# Nanobody recognition of an Ada metal-binding domain

The target is an Ada DNA repair metal-binding domain-containing protein from Alphaproteobacteria.

Target sequence: MHLDDDRLYAGLLERDAVLAGAALVCVTSTGIFCRLTCPARKPKRENCRFEPSVEACVAAGFRACKRCHPEGWQAGAQIFSPLAGSGSASASNP

Starting nanobody, numbered sequentially along the chain: QVQLQESGGGSVQAGGSLRLSCVASGSTFIFNVMDWYRQAPGKQRELVAGINIGGYTGYGDFVKGRFTISRDNAKNTVYLQMDSLKPEDTAVYYCAALELRPGGRATDYWGHGTQVTVSS

In silico complex, binder last:
Amino acid sequence: MHLDDDRLYAGLLERDAVLAGAALVCVTSTGIFCRLTCPARKPKRENCRFEPSVEACVAAGFRACKRCHPEGWQAGAQIFSPLAGSGSASASNP
Amino acid sequence: QVQLQESGGGSVQAGGSLRLSCVASGSTFIFNVMDWYRQAPGKQRELVAGINIGGYTGYGDFVKGRFTISRDNAKNTVYLQMDSLKPEDTAVYYCAALELRPGGRATDYWGHGTQVTVSS
């Protein structure tokens, strides 16, 4: 049983914070890369490639999403929910 | 030759505690995600807890604050502290690790499992 791509794609669909700190998604149909927490419409599984860094996404020819701004993403960094940022959240990290 | 080896399983009475450990050998990589799964007889394998390289954690809804996942990257080890155990927690518990390399497919590794039995 291979859960590697399935776990990553499930994390994309559910905005899983564990996986949001582990990978970025490169969307082959549009040529952009996004945070797993991106508020944009979720791509089909067959159009997703998962990469561990911004550098890897750029090296593969993808450009940064203008909605989620993944340029500053780092693996394991603290992240906030998009919903927390929209209503009353402090933008502070620990 | 990555190998995951679970330990710490056993039998306890309801309300008891167990601490599972999983040691990864044959690798110097710090895995992007390490998870605990469980599978009871006749049921599908389900995610219990996950922890990423930065220490963020997530739990299956059934955990309800009773379990705590942690990791020690220097030892390539992940732990599951299980408190307030119930008979329905009886299952084989599996350690899994996710490796993601630039330009490559994600790779998963699985341990062979450790039995947890909770008697009423």

All structures and binding outcomes here are computed predictions, and none comes from an experiment.

## 1. L100W

When L100W is introduced into the starting design, predicted binding declines. Leu100, in the binder's CDR3, rests against the target's Ala23, Phe50, Glu51 and Pro52. Tryptophan keeps these partners and adds Leu8 and Ala22, but the binder's Leu98 loses Leu8 and its Pro102 loses Pro52. The larger ring seems to gain its contacts at its neighbours' expense. The starting design remains the running best.

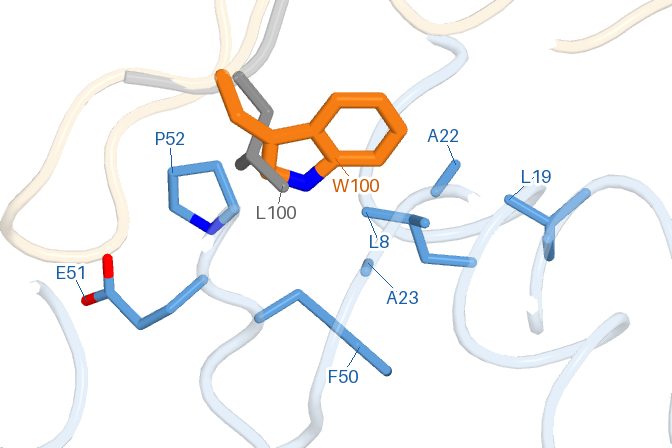
L100W near target Leu8, Ala22, Ala23, Phe50, Glu51 and Pro52, with the old side chain gray, the new one orange and target residues blue. In every panel, a dashed line is a polar contact in that particular model; the description keeps to bonds found in a majority of the models.

## 2. L100Y/P102E/G104R

L100Y/P102E/G104R yields a binder predicted to grip the target far less firmly than the running best. The variant cannot be placed on the target with confidence. All three mutations fall in the stretch of CDR3 that covers target Phe50, Glu51, Pro52 and Ala56. Together they add bulk and charge while removing a rigid proline and a flexible glycine, and their effects cannot be separated.

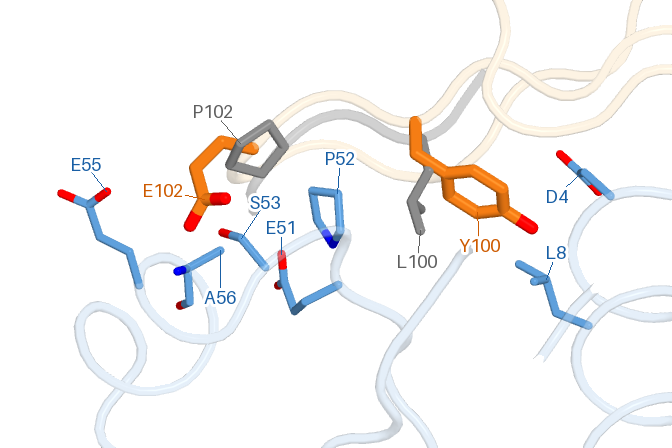
L100Y and P102E laid onto the earlier design's pose, near target Leu8, Glu51, Pro52 and Ala56.

## 3. Y56T

The binder carrying Y56T outperforms the running best in predicted binding. Tyr56, in CDR2, lies against the target's Gln78 and hydrogen-bonds to it. Threonine gives up both interactions and settles against Ala17, in a target helix. A compact side chain may fit beside this helix well enough to outweigh the lost bond. Y56T is carried forward.

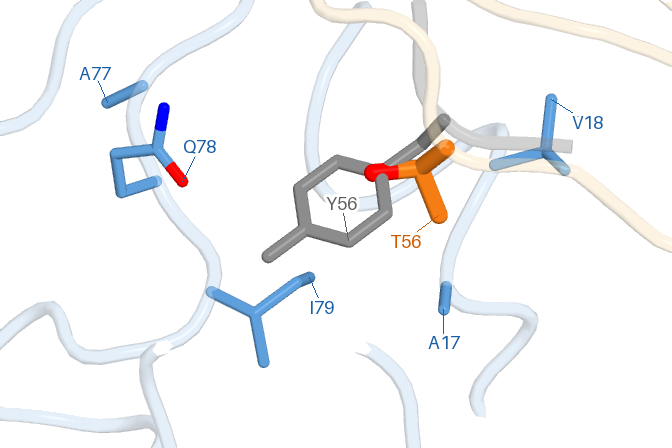
Y56T near target Ala17, Val18 and Gln78.

## 4. G58A/P102V/G104R

Introduced into the running best, G58A/P102V/G104R produces a loss in predicted binding. In CDR2, Ala58 only grazes target Val18, as glycine does, while in CDR3 Val102 keeps proline's contacts with Pro52 and Ala56. The clearer change is at target Glu51, which loses a hydrogen bond from the backbone of the binder's Gly104 and a contact with its Leu100. Arg104 merely brushes Phe50. The loop may need glycine's flexibility here, although G104R is not tested alone.

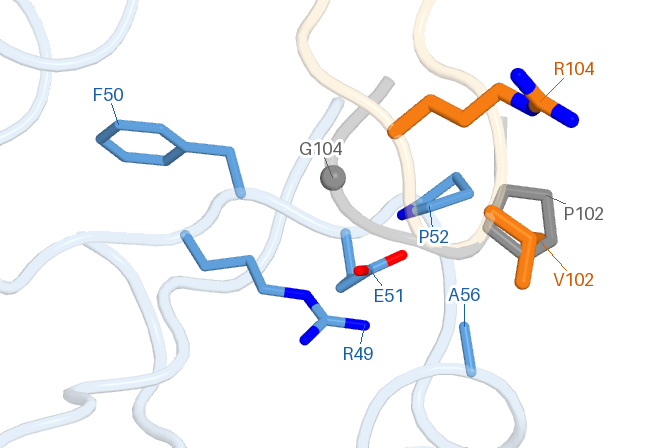
P102V and G104R near target Phe50, Glu51, Pro52 and Ala56.

## 5. D108N

Engineered into the running best, the D108N mutation leaves predicted binding about the same. Asp108, in CDR3, sits against the target's Asp4, bringing two negative charges together. Asparagine removes that repulsion but makes only glancing contact with Leu3 and Asp4. Elsewhere, the binder's Asn32 gains a hydrogen bond to the backbone of target Gly21 and a contact with Ala22. The gains and losses appear to cancel, and the mutation is not retained.

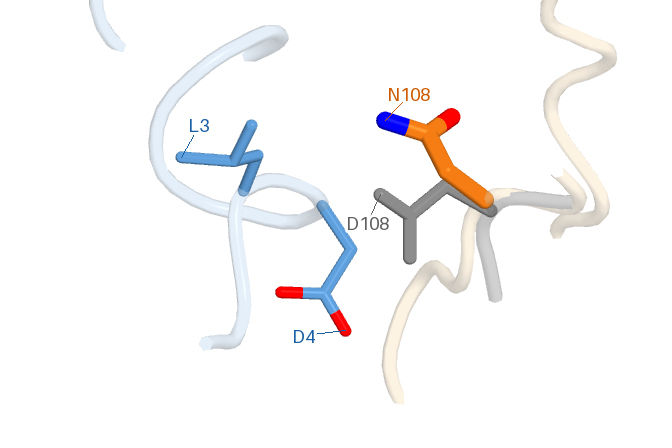
D108N near target Leu3 and Asp4, with the old binder laid onto the new pose.

## 6. T56E

Predicted binding after T56E is worse than that of the running best. The binder's Thr56 sits snugly against target Ala17, whereas glutamate skims Ala17, Val18, Gly21, Ala77 and Ile79 without engaging any of them. These nonpolar residues offer a carboxylate little in return for the water it would shed. Taken with the tyrosine result, this suggests that the position suits a small, uncharged side chain.

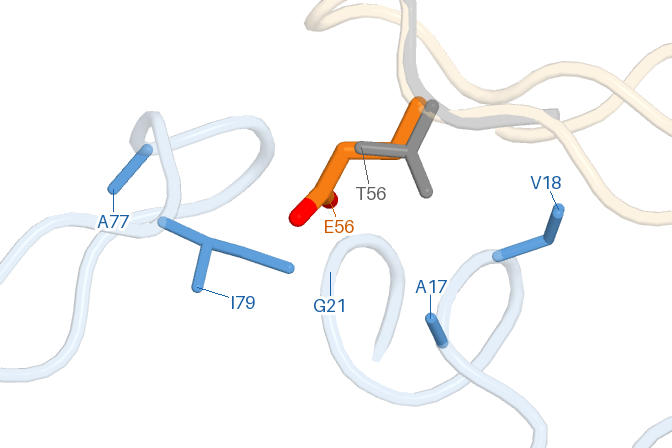
T56E near target Ala17, Val18, Gly21, Ala77 and Ile79.

## 7. N52R/G103R/G104A

When N52R/G103R/G104A is introduced into the running best, predicted binding declines steeply. No reliable binding geometry emerges. Each replaced residue makes a hydrogen bond: Asn52 in CDR2 to the backbone of target Val18, against which it also rests, and Gly103 and Gly104 in CDR3 through their own backbones to target Glu51. A long arginine would struggle to reproduce asparagine's short-range bond, but the loss could arise in either loop.

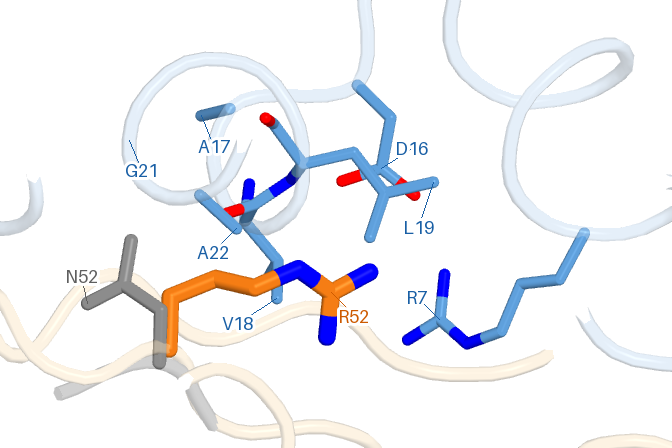
N52R laid onto the earlier design's pose, near target Ala17, Val18 and Leu19.

## 8. E99L/G103H/D108N

E99L/G103H/D108N yields a binder predicted to grip the target more firmly than the running best. The pose shifts, and CDR3 engages the target's N-terminal loop differently. Asn108 no longer presents a like charge to Asp4, pairs backbone to backbone with His2, and hydrogen-bonds to the backbones of His2 and Asp4. His103 preserves glycine's backbone bond to target Glu51, while position 99 has no lasting contact before or after.

The binder also gains contacts from Ile30 to Ile79 and from Ile53 to Ala77, plus a hydrogen bond from Asn32 to the Gly21 backbone. Its Leu98 leaves Asp4 and its Pro102 leaves Ala56. Since D108N alone is neutral, the gain apparently needs at least one of the other mutations. All three are carried forward.

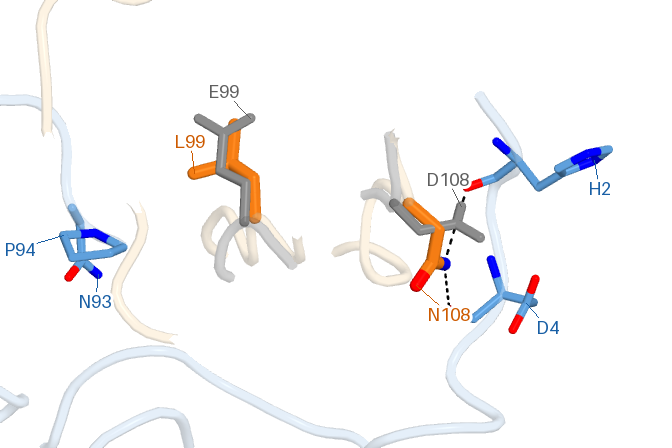
D108N and E99L with target His2, Asp4, Asn93 and Pro94, the old binder laid onto the new pose.

## 9. T28R/V33A/N108V

The binder carrying T28R/V33A/N108V falls far short of the running best in predicted binding. Its position on the target is uncertain. In CDR1, Thr28 has only marginal contact with target Ser81 and Ala84, but Val33 covers Val18 and Leu19, a hydrophobic patch that alanine would fill less well. In CDR3, valine lacks the amide with which Asn108 bonds to the target backbone. Either loss could matter, and neither is isolated.

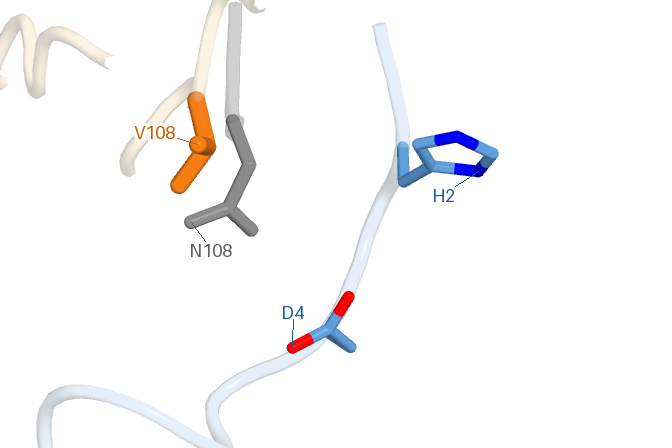
N108V laid onto the earlier design's pose, near target His2 and Asp4.

## 10. N32R/D35F/G58R

Introduced into the running best, N32R/D35F/G58R produces a large loss in predicted binding. The pose shifts, and both arginines find partners. Arg32, in CDR1, trades asparagine's bond to target Gly21 for bonds to the backbones of Ala22 and Pro52, and also touches Ala75. Arg58, in CDR2, forms salt bridges with Glu14 and Asp16, where glycine only grazes Val18.

Phe35, however, lies against target Arg7 without the salt bridge that Asp35 provides. The binder's Ile30 also loses Ile79, its Leu100 loses Leu8, and its Ala106 loses backbone pairing with Asp4 while still touching it. The new polar contacts apparently cannot compensate, though no single mutation can be blamed.

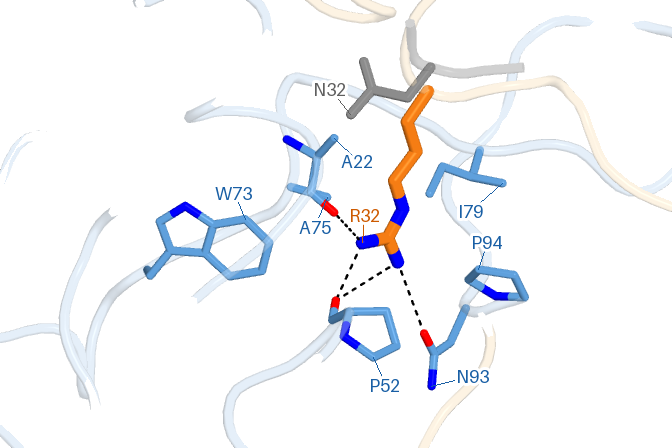
N32R near target Ala22, Pro52 and Ala75.

## 11. I51L/L98F/Y109R

Engineered into the running best, the I51L/L98F/Y109R mutations greatly loosen predicted binding. The model finds no dependable arrangement for the complex. Ile51, in CDR2, scarcely reaches target Val18, but in CDR3 Leu98 meets Leu8 and Tyr109 rests against Met1. A rigid phenyl ring might crowd the first of these hydrophobic contacts, and a charged arginine might weaken the second.

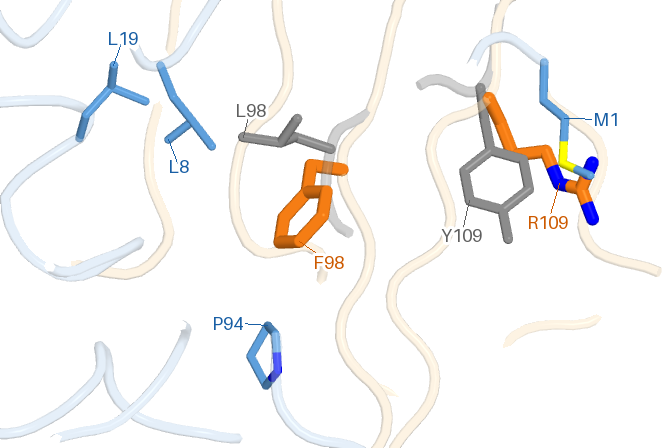
L98F and Y109R laid onto the earlier design's pose, near target Met1, Leu8 and Leu19.

## 12. I51L

Predicted binding after I51L alone is worse than that of the running best. Both isomers make only faint contact with target Val18, so the local contacts do not explain the result. The pose shifts nonetheless. The binder's Asn32 loses Gly21, Leu100 loses Leu8 and Ile53 moves from Ala77 to Ala75, while Pro102 regains Ala56 and Gly104 bonds to Glu51. Isoleucine may help hold CDR2 in shape. The milder loss suggests that the CDR3 mutations add to the damage in variant 11.

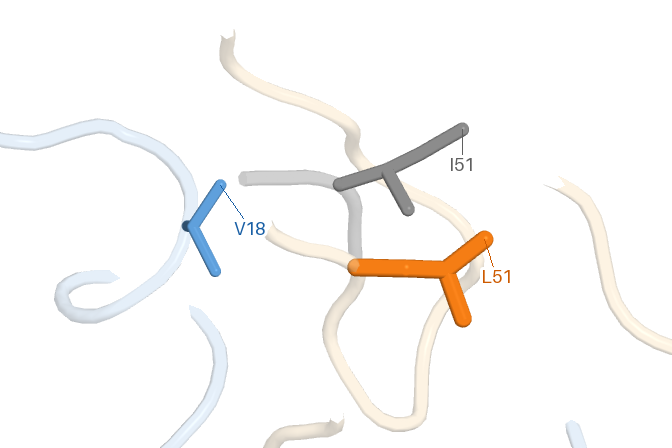
I51L beside target Val18.

## 13. I30F/L100F/A106P

When I30F/L100F/A106P is introduced into the running best, predicted binding declines sharply. The variant has no credible docked position. Phenylalanines replace Ile30, which meets target Ile79, and Leu100, which sits among Leu8, Ala23, Phe50, Glu51 and Pro52. The backbone of the binder's Ala106 hydrogen-bonds to Asp4 and Asp5, and proline has no amide hydrogen to donate. Crowding and lost backbone bonding are both plausible causes.

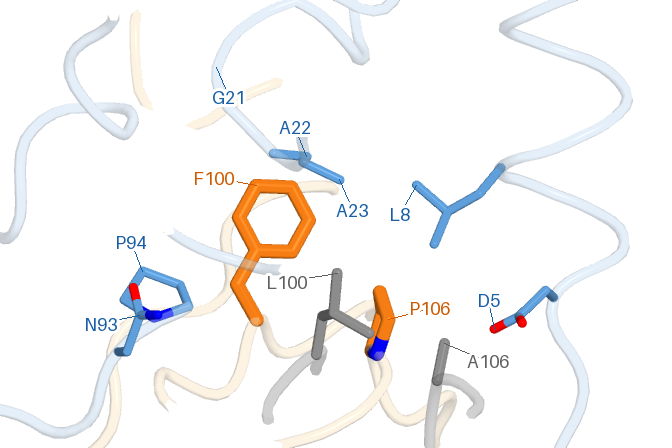
L100F and A106P laid onto the earlier design's pose, near target Asp5, Leu8, Ala22 and Ala23.

## 14. G50W

G50W yields a binder predicted to grip the target far less firmly than the running best. Gly50, in CDR2, lies just within reach of target Arg7 and Val18, and with tryptophan there the complex cannot be modelled confidently. Glycine's sparse contacts need not signal a cavity waiting to be filled. Its lack of a side chain probably lets the two proteins approach closely.

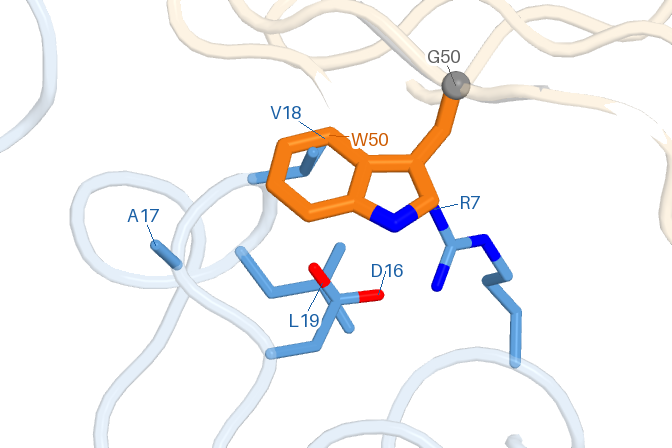
G50W laid onto the earlier design's pose, near target Arg7, Asp16 and Val18.

## 15. P102Y

The binder carrying P102Y underperforms the running best in predicted binding by a wide margin. Pro102, in CDR3, lies against the target's Pro52, whereas tyrosine contacts the helical Ala56 instead. The pose shifts, and the binder's Ile30, Asn32 and Ile53 lose their respective partners Ile79, Gly21 and Ala77. Proline's compact ring probably both fits the surface and restrains the loop in a way that tyrosine cannot.

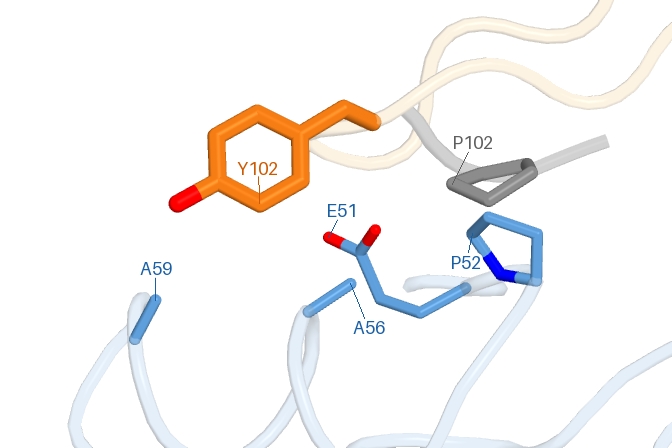
P102Y near target Glu51, Pro52, Ala56 and Ala59.

## 16. I53A

Introduced into the running best, I53A produces a gain in predicted binding. Ile53, in CDR2, touches target Ala77 and Ile79, while alanine has no persistent partner. The binder also gives up the contacts of Ile30 with Ile79 and Val33 with Leu19, and the bond from Asn32 to Gly21. In exchange, Leu98 reaches target Arg7 and Pro102 regains Ala56.

Trimming this side chain may let CDR3 seat better. The result also suggests that losing the Ile30, Asn32 and Ile53 contacts is not enough to explain variants 12 and 15. I53A is carried forward.

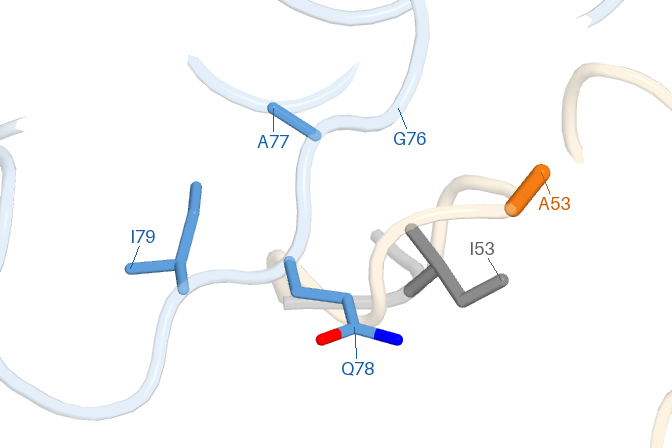
I53A near target Gly76, Ala77, Gln78 and Ile79.

## 17. T57I/T107F/N108H

Engineered into the running best, the T57I/T107F/N108H mutations loosen predicted binding. Position 57, in CDR2, grazes target Val18 with either residue. In CDR3, Thr107 rests against Met1 and Leu3, but phenylalanine only brushes His2. His108 loses asparagine's hydrogen bonds to His2 and Asp4.

The binder's Leu47 and Leu98 also release Arg7, and its Leu100 exchanges Leu8 for Ala23, although Gly104 gains a backbone bond to Glu51. The two rings may together pry CDR3 away from the target's N-terminus, so the running best is unchanged.

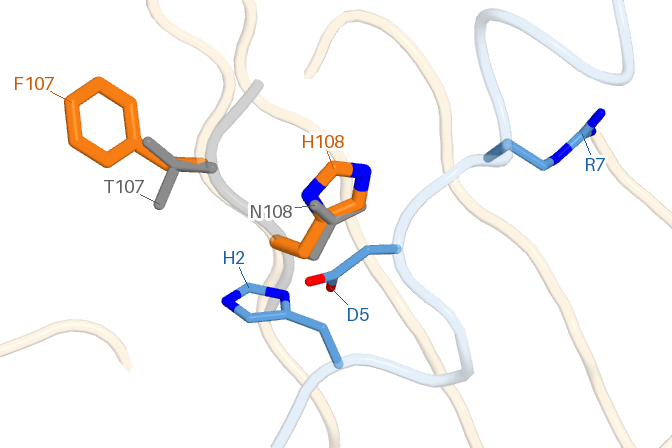
N108H and T107F near target His2, Asp5 and Arg7, with the old binder laid onto the new pose.

## The resulting design

The best design overall is variant 16, which carries I53A/Y56T/E99L/G103H/D108N. It is predicted to bind far better than the starting nanobody, and its interface is modelled with confidence.

Final sequence: QVQLQESGGGSVQAGGSLRLSCVASGSTFIFNVMDWYRQAPGKQRELVAGINAGGTTGYGDFVKGRFTISRDNAKNTVYLQMDSLKPEDTAVYYCAALLLRPHGRATNYWGHGTQVTVSS

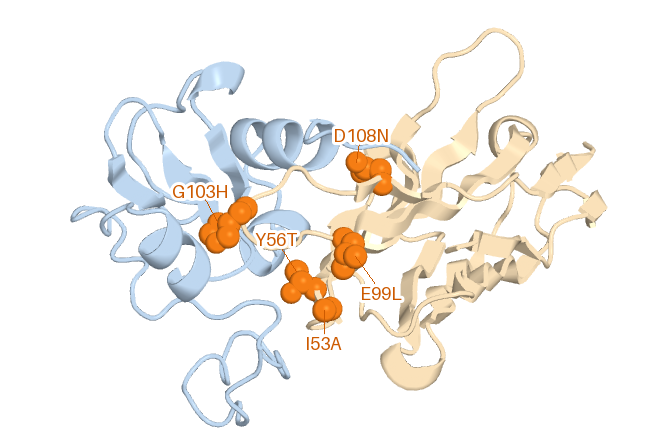
The whole final complex, with the target pale blue, the binder pale orange and the side chains that differ from the start as orange spheres.

## What this target wants from a binder

The predictions favor a CDR3 that follows the target's N-terminal loop closely. The binder's Ala106 and Asn108 pair with the backbones of Asp4 and His2, Thr107 and Tyr109 cover Met1, and Arg105 lies against Asp5. This stretch appears to need an available backbone amide at 106, a small residue at 107 and a neutral amide side chain at 108.

Earlier in the loop, the predictions favor leucines at 98 and 100, against target Leu8 and, for Leu100, the Phe50 to Pro52 segment. Pro102 fits against Pro52 and Ala56, while His103 bonds to Glu51 and touches Ala56 and Ala60. Glycine is the safest choice at 104.

Outside CDR3, the binder's Asp35 supplies a negative charge for target Arg7, with framework Leu47 alongside. Hydrophobic Val33 and hydrogen-bonding Asn52 hold Val18. CDR2 fares best with glycine at 50, isoleucine at 51, alanine at 53 and a small, neutral threonine at 56 against target Ala17.

The main thing to avoid is added bulk. Aromatic rings at 50, 100 and 102 each lower predicted binding on their own, as does glutamate at 56. Every variant that introduces arginine also fares worse, though always with other mutations present. Contacts with the target's Ala77 to Ile79 segment appear dispensable, and the predictions favor preserving the fit of CDR3 over reaching for them.